The target is a bacterial protein of the DinB family, possibly a single domain of it. Its binding site is formed mainly by helices and neighbouring loops.

Target sequence: MGIITRPEPGEYSQYYHGYIQSVEGEDIFSVLRQQPSELKELLKGLSEKQCETGYAPGKWSIKELLCHIIDSERVFAYRALRFARKDRTALPGFEQDDYVKFSGANGRSIASLISEFEFLRLSNIELFSSFNNITIHLTGEANHNEISIRALVWIIAGHAAHHMRILKEKYI

Starting minibinder, 70 residues: NEEAERRLNEIFDAYGVTPEQSAKIKKAFKEMSKELGISGSTDEDLLKHLQSMTPAQQEQMFKELLNYFQ

The two are predicted to dock like this:
């Protein structure tokens, strides 16, 4: 079932290497399908108030971190979509701190944020499942970097895994 | 951090990176890291990235950063 193979190092900026390397296993769809349940389990039993503060001054709250995960997945999946449609438009980066600042995350319920993540991930799994062996190797330019579609998919998984590790180690 | 800057300069010197090039590298790294970056000082974040890399990966990273705005 894992038809989106791990990208080769030349398919992405060295900057993303740590995210991609942190993904365990070679079946990316298994990883993508399991992460929503893993996130939900990490947050189980936390009050809304606990999720509205960071672990130290200046750090994002859990809700803000969730919005960052969600927003980042939307941006990276959008890049994958456009490149899969052979759209050669160079795509901009985004300012993660501004996105979190204006997210209104702490005014949302944890259940709403988890639900958004779950539905977003399921929608993206359908999109990525539509990519054939030619499509996954297509590339485009995003945030001044040439990057393959399969690298974008693996970064989505690796970035979510990175922040779930931070949640477990620092917040919970 | 003065220690992070010192350690970066040692790495830059090992690769023959000039002061003009190191300024470009830091500027590009700040822009690249804005979407998925590690918060904190640019020097500390860049050093942390480089310390997790092999020499070949470091060299590739410098090439990418020097050409980031091209």
């Amino acid at each position: 079932m894992g038809i989106i193979t791990r990208p080769e190092p030349g398919e992405y900026s060295q900057y993303y290497h740590g995210y991609i390397q942190s993904v365990e296993g070679e079946d990316i769809f298994s990883v993508l399908r399991q992460q929503p349940s893993e996130l939900k389990e990490l947050l189980k039993g936390l009050s809304e108030k606990q999720c509205e503060t960071g672990y130290a001054p200046g750090k994002w709250s859990i809700k803000e971190l969730l919005c960052h995960i969600i927003d980042s997945e939307r941006v990276f999946a959008y890049r994958a979509l456009r490149f899969a449609r052979k759209d050669r438009t160079a795509l901009p980066g985004f300012e993660q701190d501004d996105y979190v600042k204006f997210s209104g995350a702490n005014g949302r319920s944890i259940a709403s944020l988890i639900s958004e993540f779950e539905f977003l991930r399921l929608s993206n799994i359908e999109l990525f499942s539509s990519f054939n062996n030619i499509t996954i190797h297509l590339t485009g330019e995003a945030n001044h970097n040439e990057i393959s579609i399969r690298a974008l998919v693996w970064i989505i998984a690796g970035h979510a895994a990175h922040h779930m590790r931070i949640l477990k180690e620092k917040y919970i | 951090n003065e220690e992070a800057e010192r350690r970066l300069n040692e790495i830059f010197d090992a690769y023959g990176v000039t002061p003009e090039q190191s300024a470009k590298i830091k500027k590009a790294f700040k822009e690249m890291s804005k979407e998925l970056g590690i918060s904190g000082s640019t020097d500390e974040d860049l050093l942390k990235h480089l310390q997790s890399m092999t020499p070949a990966q470091q060299e590739q990273m410098f090439k990418e950063l020097l050409n980031y705005f091209q």

The end of the binder's second helix lies against an aromatic patch of the target (Tyr15, Tyr16, Tyr19, Phe76 and Phe94), with target Arg79 and Glu95 nearby. The binder's fourth helix reaches target Ser13, Gln14, Asn143 and His144. All structures and binding outcomes here are computed predictions, not experimental measurements. Each mutant is made from the current lead, the best binder so far, which is initially the starting design.

## Mutant 1

Mutating serine 33 to tyrosine and leucine 36 to lysine is predicted to leave the current lead much the better binder. In the lead's second helix, Ser33 touches target Tyr15, and Leu36 nestles among target Tyr16, Tyr19, Phe76 and His159. The mutant cannot be placed reliably. A charge among these rings or crowding at position 33 could be responsible.

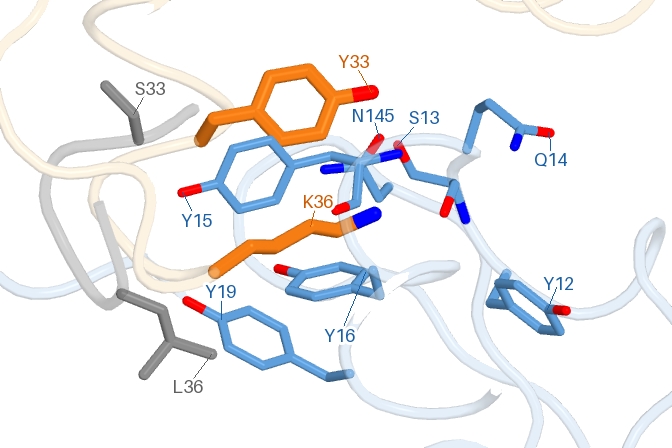
Leucine 36 to lysine and serine 33 to tyrosine, overlaid on the earlier pose near target Tyr15, Tyr16 and Tyr19, with old side chains gray, new ones orange and target residues blue. The close-ups each come from a single predicted structure, whose polar contacts are dashed; the text goes by what most predictions agree on, which may be fewer bonds.

## Mutant 2

The mutant with lysine 34 to tyrosine and glutamate 35 to lysine is modelled to engage the target far less strongly than the current lead. The original helix residues form salt bridges, Lys34 with target Glu95 and Glu35 with target Arg79. No dependable pose emerges, plausibly because both pairings are removed and a positive charge would face the arginine.

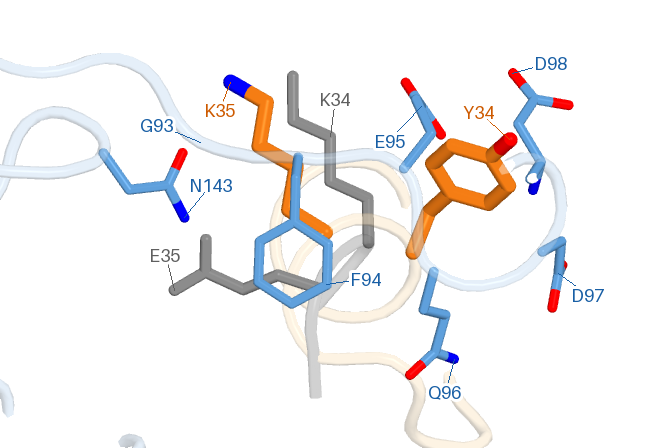
Lysine 34 to tyrosine and glutamate 35 to lysine, overlaid on the earlier pose near target Phe94, Glu95 and Gln96.

## Mutant 3

With glutamate 35 to proline in place, predicted binding is far weaker. Besides pairing with target Arg79, the glutamate hydrogen-bonds to target Tyr16 and rests against Phe76, Phe94 and Asn143. Proline lacks the charge and tends to distort helices, either of which may explain why the mutant's placement is uncertain.

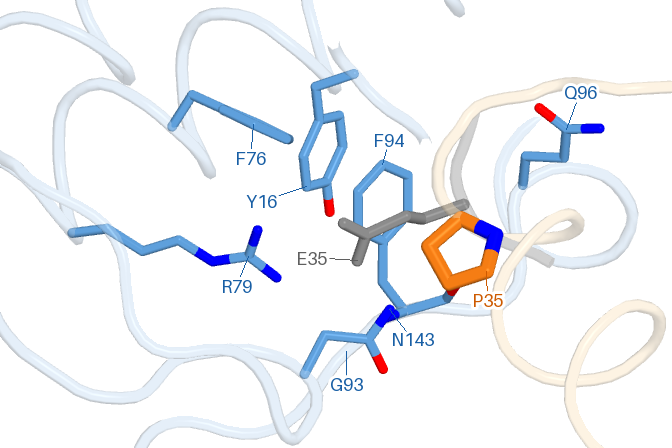
Glutamate 35 to proline, overlaid on the earlier pose near target Tyr16, Phe76 and Arg79.

## Mutant 4

The computed effect of glutamate 31 to arginine is strongly unfavorable. Binder Glu31, in the second helix, sits close to the like-charged target Glu95, so reversing its charge might seem helpful. Yet no reliable complex is obtained, and the contacts do not explain why.

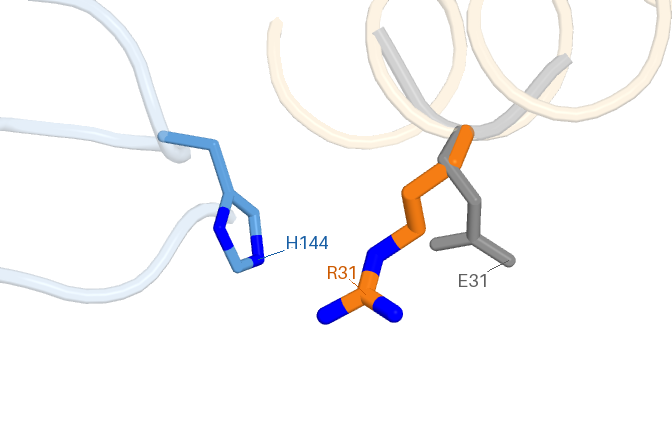
Glutamate 31 to arginine, overlaid on the earlier pose with target His144.

## Mutant 5

Carrying methionine 32 to leucine and glutamate 35 to arginine, the binder forms a far weaker predicted interaction. The lead's Met32 leans on target Tyr15, whereas the mutant has no well-defined position. Repulsion between the new arginine and target Arg79 is a likely cause, although the leucine may contribute.

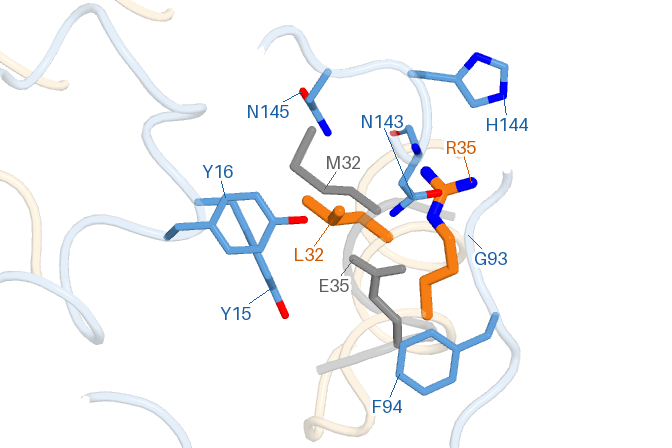
Methionine 32 to leucine and glutamate 35 to arginine, overlaid on the earlier pose near target Tyr15, Phe94 and Asn143.

## Mutant 6

Changing glutamate 35 to isoleucine and glutamate 64 to histidine is expected to leave the current lead far ahead. Binder Glu64, in the fourth helix, hydrogen-bonds to target Ser13 and the Gln14 backbone. Histidine may not reproduce those bonds, and isoleucine cannot pair with target Arg79. The mutant's binding mode is unresolved.

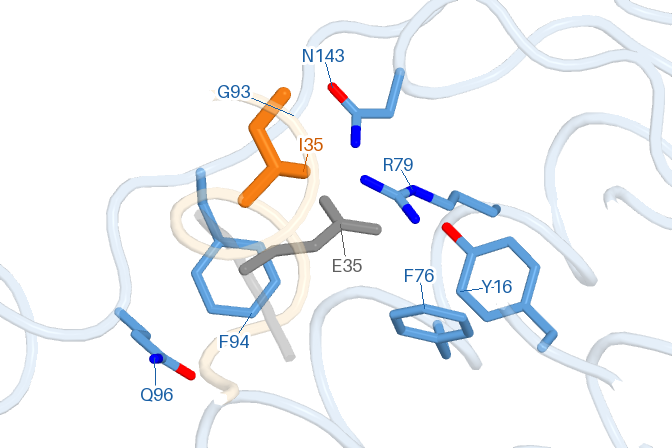
Glutamate 35 to isoleucine, overlaid on the earlier pose near target Phe76, Arg79 and Phe94.

## Mutant 7

The mutant with serine 33 to valine and tyrosine 68 to glycine is predicted to engage the target much more weakly. In the lead, Ser33 meets target Tyr15, while Tyr68 of the fourth helix hydrogen-bonds to target Asn143 and lies against His144. No trustworthy pose remains. Glycine removes the ring, and both replacements may destabilize their helices.

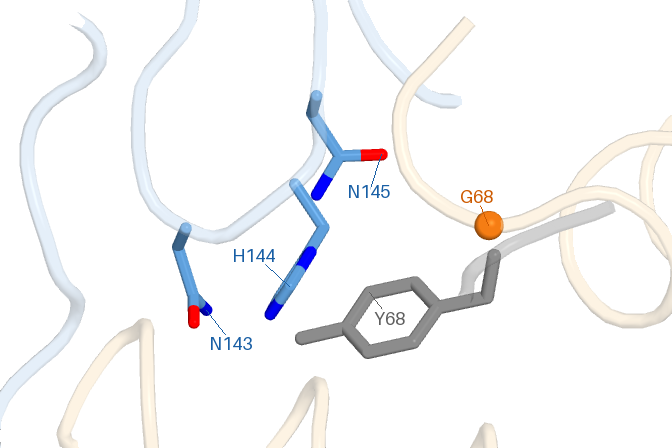
Tyrosine 68 to glycine, overlaid on the earlier pose near target Asn143, His144 and Asn145.

## Mutant 8

With isoleucine 38 to glutamate in place, predicted binding is stronger than for the current lead. The isoleucine, in the loop after the second helix, makes no lasting target contact, whereas glutamate hydrogen-bonds to target His162. The binder's Leu36 backbone also gains a bond to target Gln96. These gains apparently outweigh the contacts that binder Glu35 loses with target Tyr16 and Phe76. This mutant becomes the current lead.

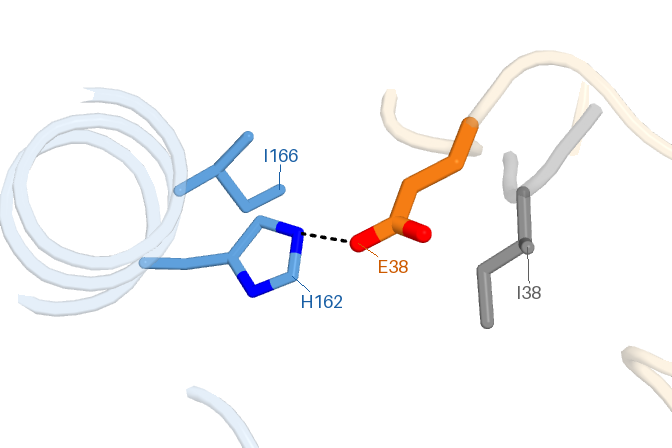
Isoleucine 38 to glutamate, with target His162 and Ile166.

## Mutant 9

For glutamine 57 to tryptophan, the prediction is unfavorable. The fourth-helix glutamine touches target Gln14, and tryptophan additionally reaches target Pro9 and His17. However, binder Met53 loses contact with target Gln14, suggesting that the bulky ring disturbs the neighbouring fit.

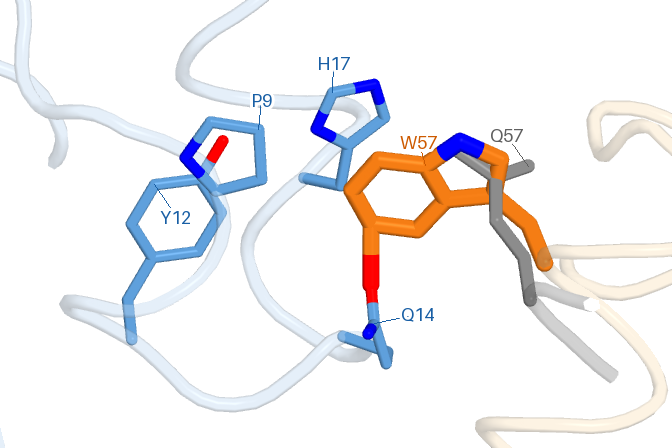
Glutamine 57 to tryptophan, with target Pro9, Gln14 and His17.

## Mutant 10

Carrying glycine 37 to tyrosine, the binder forms a much weaker modelled interaction. This loop position keeps its backbone hydrogen bond to target Gln96, so the contacts do not account for the loss. The turn out of the helix may need glycine's small size or conformational freedom.

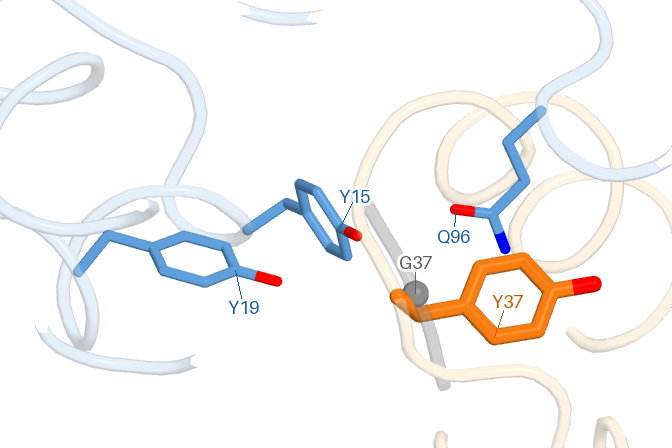
Glycine 37 to tyrosine, with target Tyr15, Tyr19 and Gln96.

## Mutant 11

Mutating lysine 34 to tryptophan, leucine 36 to alanine and glutamate 38 to arginine is predicted to leave the current lead far superior. The binder adopts a different pose. Position 34 leaves target Glu95 for Gly18, Tyr19 and His162, position 36 leaves the aromatic patch for target Trp60, and position 38 trades target His162 for contacts including a salt bridge with target Glu64. The new arrangement seems a poor substitute for the original anchors.

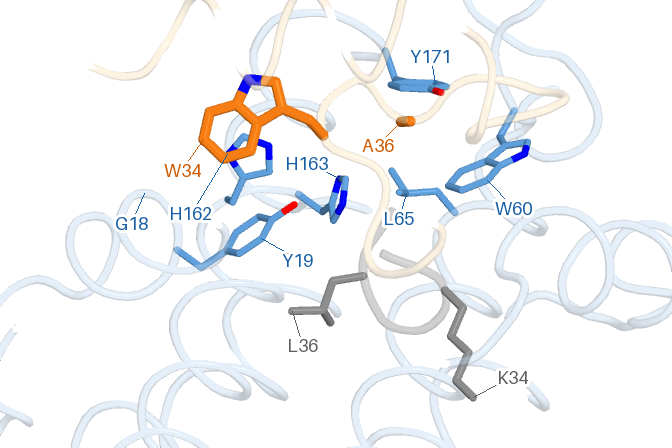
Lysine 34 to tryptophan and leucine 36 to alanine near target Tyr19, Trp60 and His162, with the old binder overlaid on the new pose.

## Mutant 12

The mutant with serine 39 to aspartate and tyrosine 68 to serine is computed to engage the target less strongly. In the binder's loop, Asp39 replaces a backbone hydrogen bond to target Lys59 with a salt bridge. Binder Ser68 loses the bonds to target Asn143 and only grazes His144 and Asn145, which may outweigh any benefit.

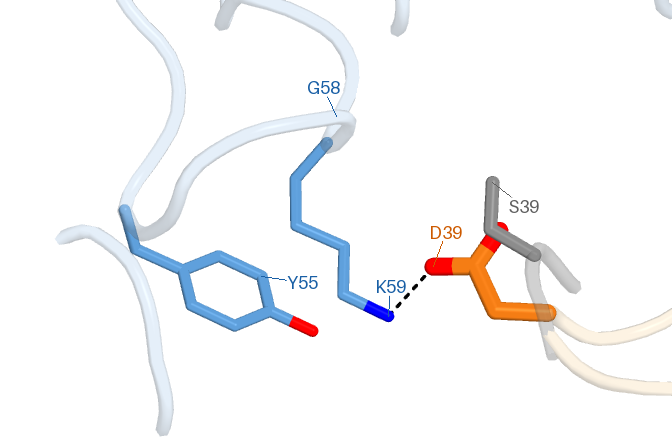
Serine 39 to aspartate, with target Tyr55, Gly58 and Lys59.

## Mutant 13

With glutamate 38 to aspartate and tyrosine 68 to aspartate in place, predicted binding is weaker. Binder Asp38 still hydrogen-bonds to target His162, but Asp68 keeps no hold on target Asn143 or His144. The missing tyrosine is the likelier cause, though neither mutation is tested alone.

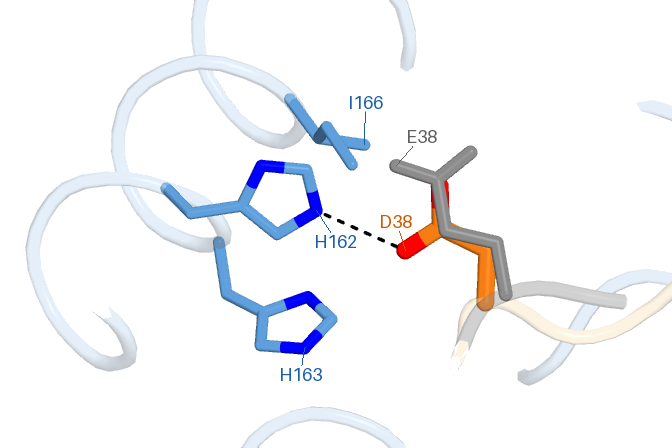
Glutamate 38 to aspartate, with target His162, His163 and Ile166.

## Mutant 14

The modelled effect of glutamate 35 to aspartate is unfavorable. The salt bridge to target Arg79 survives, and contacts with target Tyr16 and Phe76 return. However, binder Lys34 loses its packing against target Gly93 and Phe94, and the binder's Leu36 backbone switches from target Gln96 to Tyr15. The shorter acid probably reaches its partner by shifting the helix end.

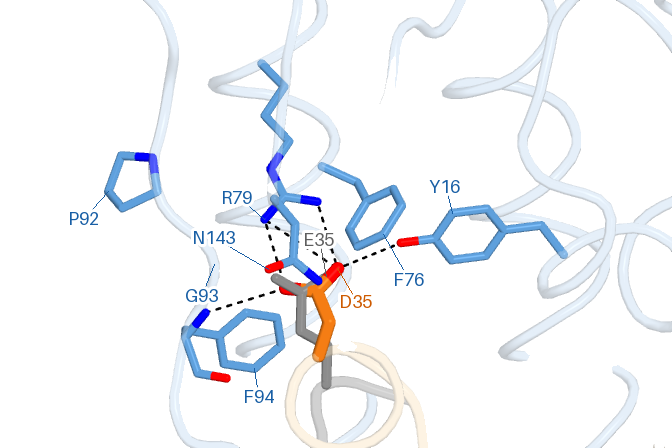
Glutamate 35 to aspartate, with target Tyr16, Arg79 and Phe94.

## Mutant 15

Carrying leucine 36 to methionine and glutamate 38 to glutamine, the binder forms a stronger predicted interaction. Methionine keeps leucine's packing partners and adds target Tyr15, while its backbone bonds move from target Tyr19 and Gln96 to His159 and His163. Glutamine leaves target His162 to lie along Lys59 and Trp60, bonding to the target backbone at Gly58 and Trp60. The flexible methionine may fit the rings better, but its contribution is not isolated. Both mutations pass into the current lead.

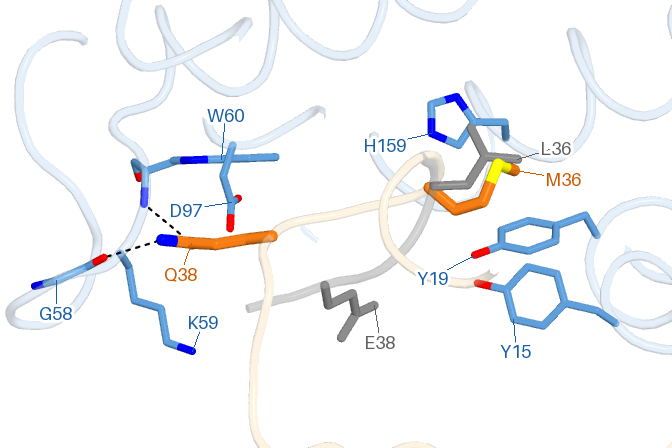
Leucine 36 to methionine and glutamate 38 to glutamine, with target Tyr15, Tyr19, Trp60 and His159.

## Mutant 16

Changing glutamate 31 to arginine, glutamate 35 to asparagine and methionine 53 to lysine is expected to leave the current lead much the stronger binder. No convincing complex emerges. Neutral asparagine cannot keep the salt bridge to target Arg79, and lysine adds charge where the loop methionine touches target Gln14. The arginine, damaging by itself in mutant 4, may also contribute.

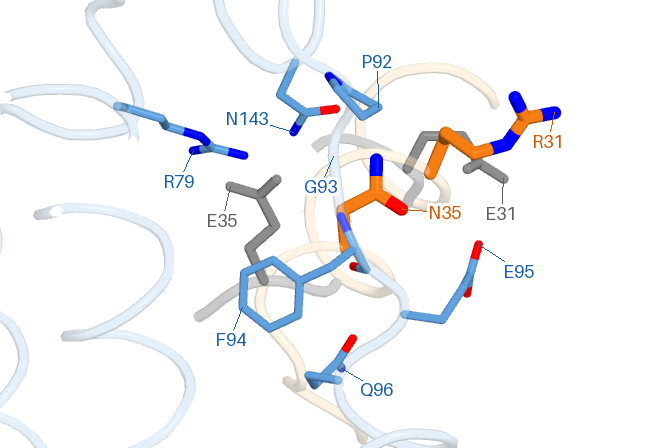
Glutamate 31 to arginine and glutamate 35 to asparagine, overlaid on the earlier pose near target Arg79, Phe94 and Glu95.

## Mutant 17

The mutant with glutamine 38 to glutamate, serine 52 to glutamine and methionine 53 to leucine is predicted to engage the target more strongly. The restored glutamate leaves the target's Gly58–Trp60 loop and hydrogen-bonds to target Tyr19. In the binder's third helix, Gln52 brushes target His17 and Gly18, where serine has no persistent contact, and position 53 moves from target Gln14 to His17. Binder Ser33, Ser39 and Gln57 gain hydrogen bonds to target Tyr15, Lys59 and Gln14, respectively, suggesting a general improvement in fit. All three mutations are kept.

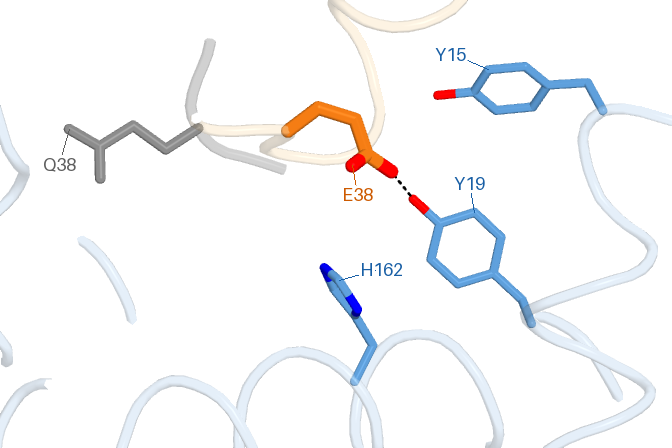
Glutamine 38 to glutamate near target Tyr15, Tyr19 and His162, with the old binder overlaid on the new pose.

## What the predictions favor

Mutant 17 is the best design overall, with a confidently modelled interface and far better predicted binding than the start. Its net changes are leucine 36 to methionine, isoleucine 38 to glutamate, serine 52 to glutamine and methionine 53 to leucine.

Final sequence: NEEAERRLNEIFDAYGVTPEQSAKIKKAFKEMSKEMGESGSTDEDLLKHLQQLTPAQQEQMFKELLNYFQ

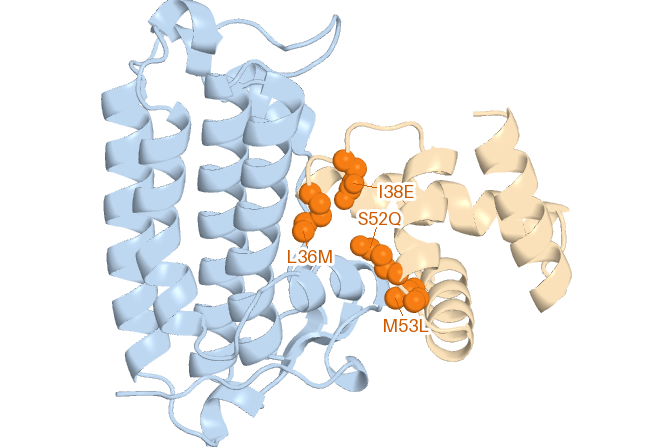
The final complex, with the target pale blue, the binder pale orange and side chains that differ from the start as orange spheres.

The predictions favor an interface centred on binder positions 34 to 38. Lysine at 34 pairs with target Glu95, and glutamate at 35 with target Arg79, where even aspartate falls short. A flexible hydrophobic side chain at 36, methionine in the best design, fills the aromatic patch. Glycine is retained at 37, and a polar hydrogen-bonding side chain, glutamate or glutamine, suits 38.

Around this core, binder Phe29, Met32, Ser33, His49 and Met61 surround target Tyr15, while binder Leu53 meets target His17. The binder's polar Gln57 and Glu64 hold the target's Ser13–Gln14 segment, and its Tyr68 engages target Asn143 and His144.

The predictions argue against arginine at 31, tyrosine at 37, tryptophan at 57 and any loss of the acid at 35. Replacing binder Lys34 with an aromatic residue, placing lysine or alanine at 36, enlarging Ser33 and removing Tyr68 also appear unfavorable, although that evidence comes only from combined mutations.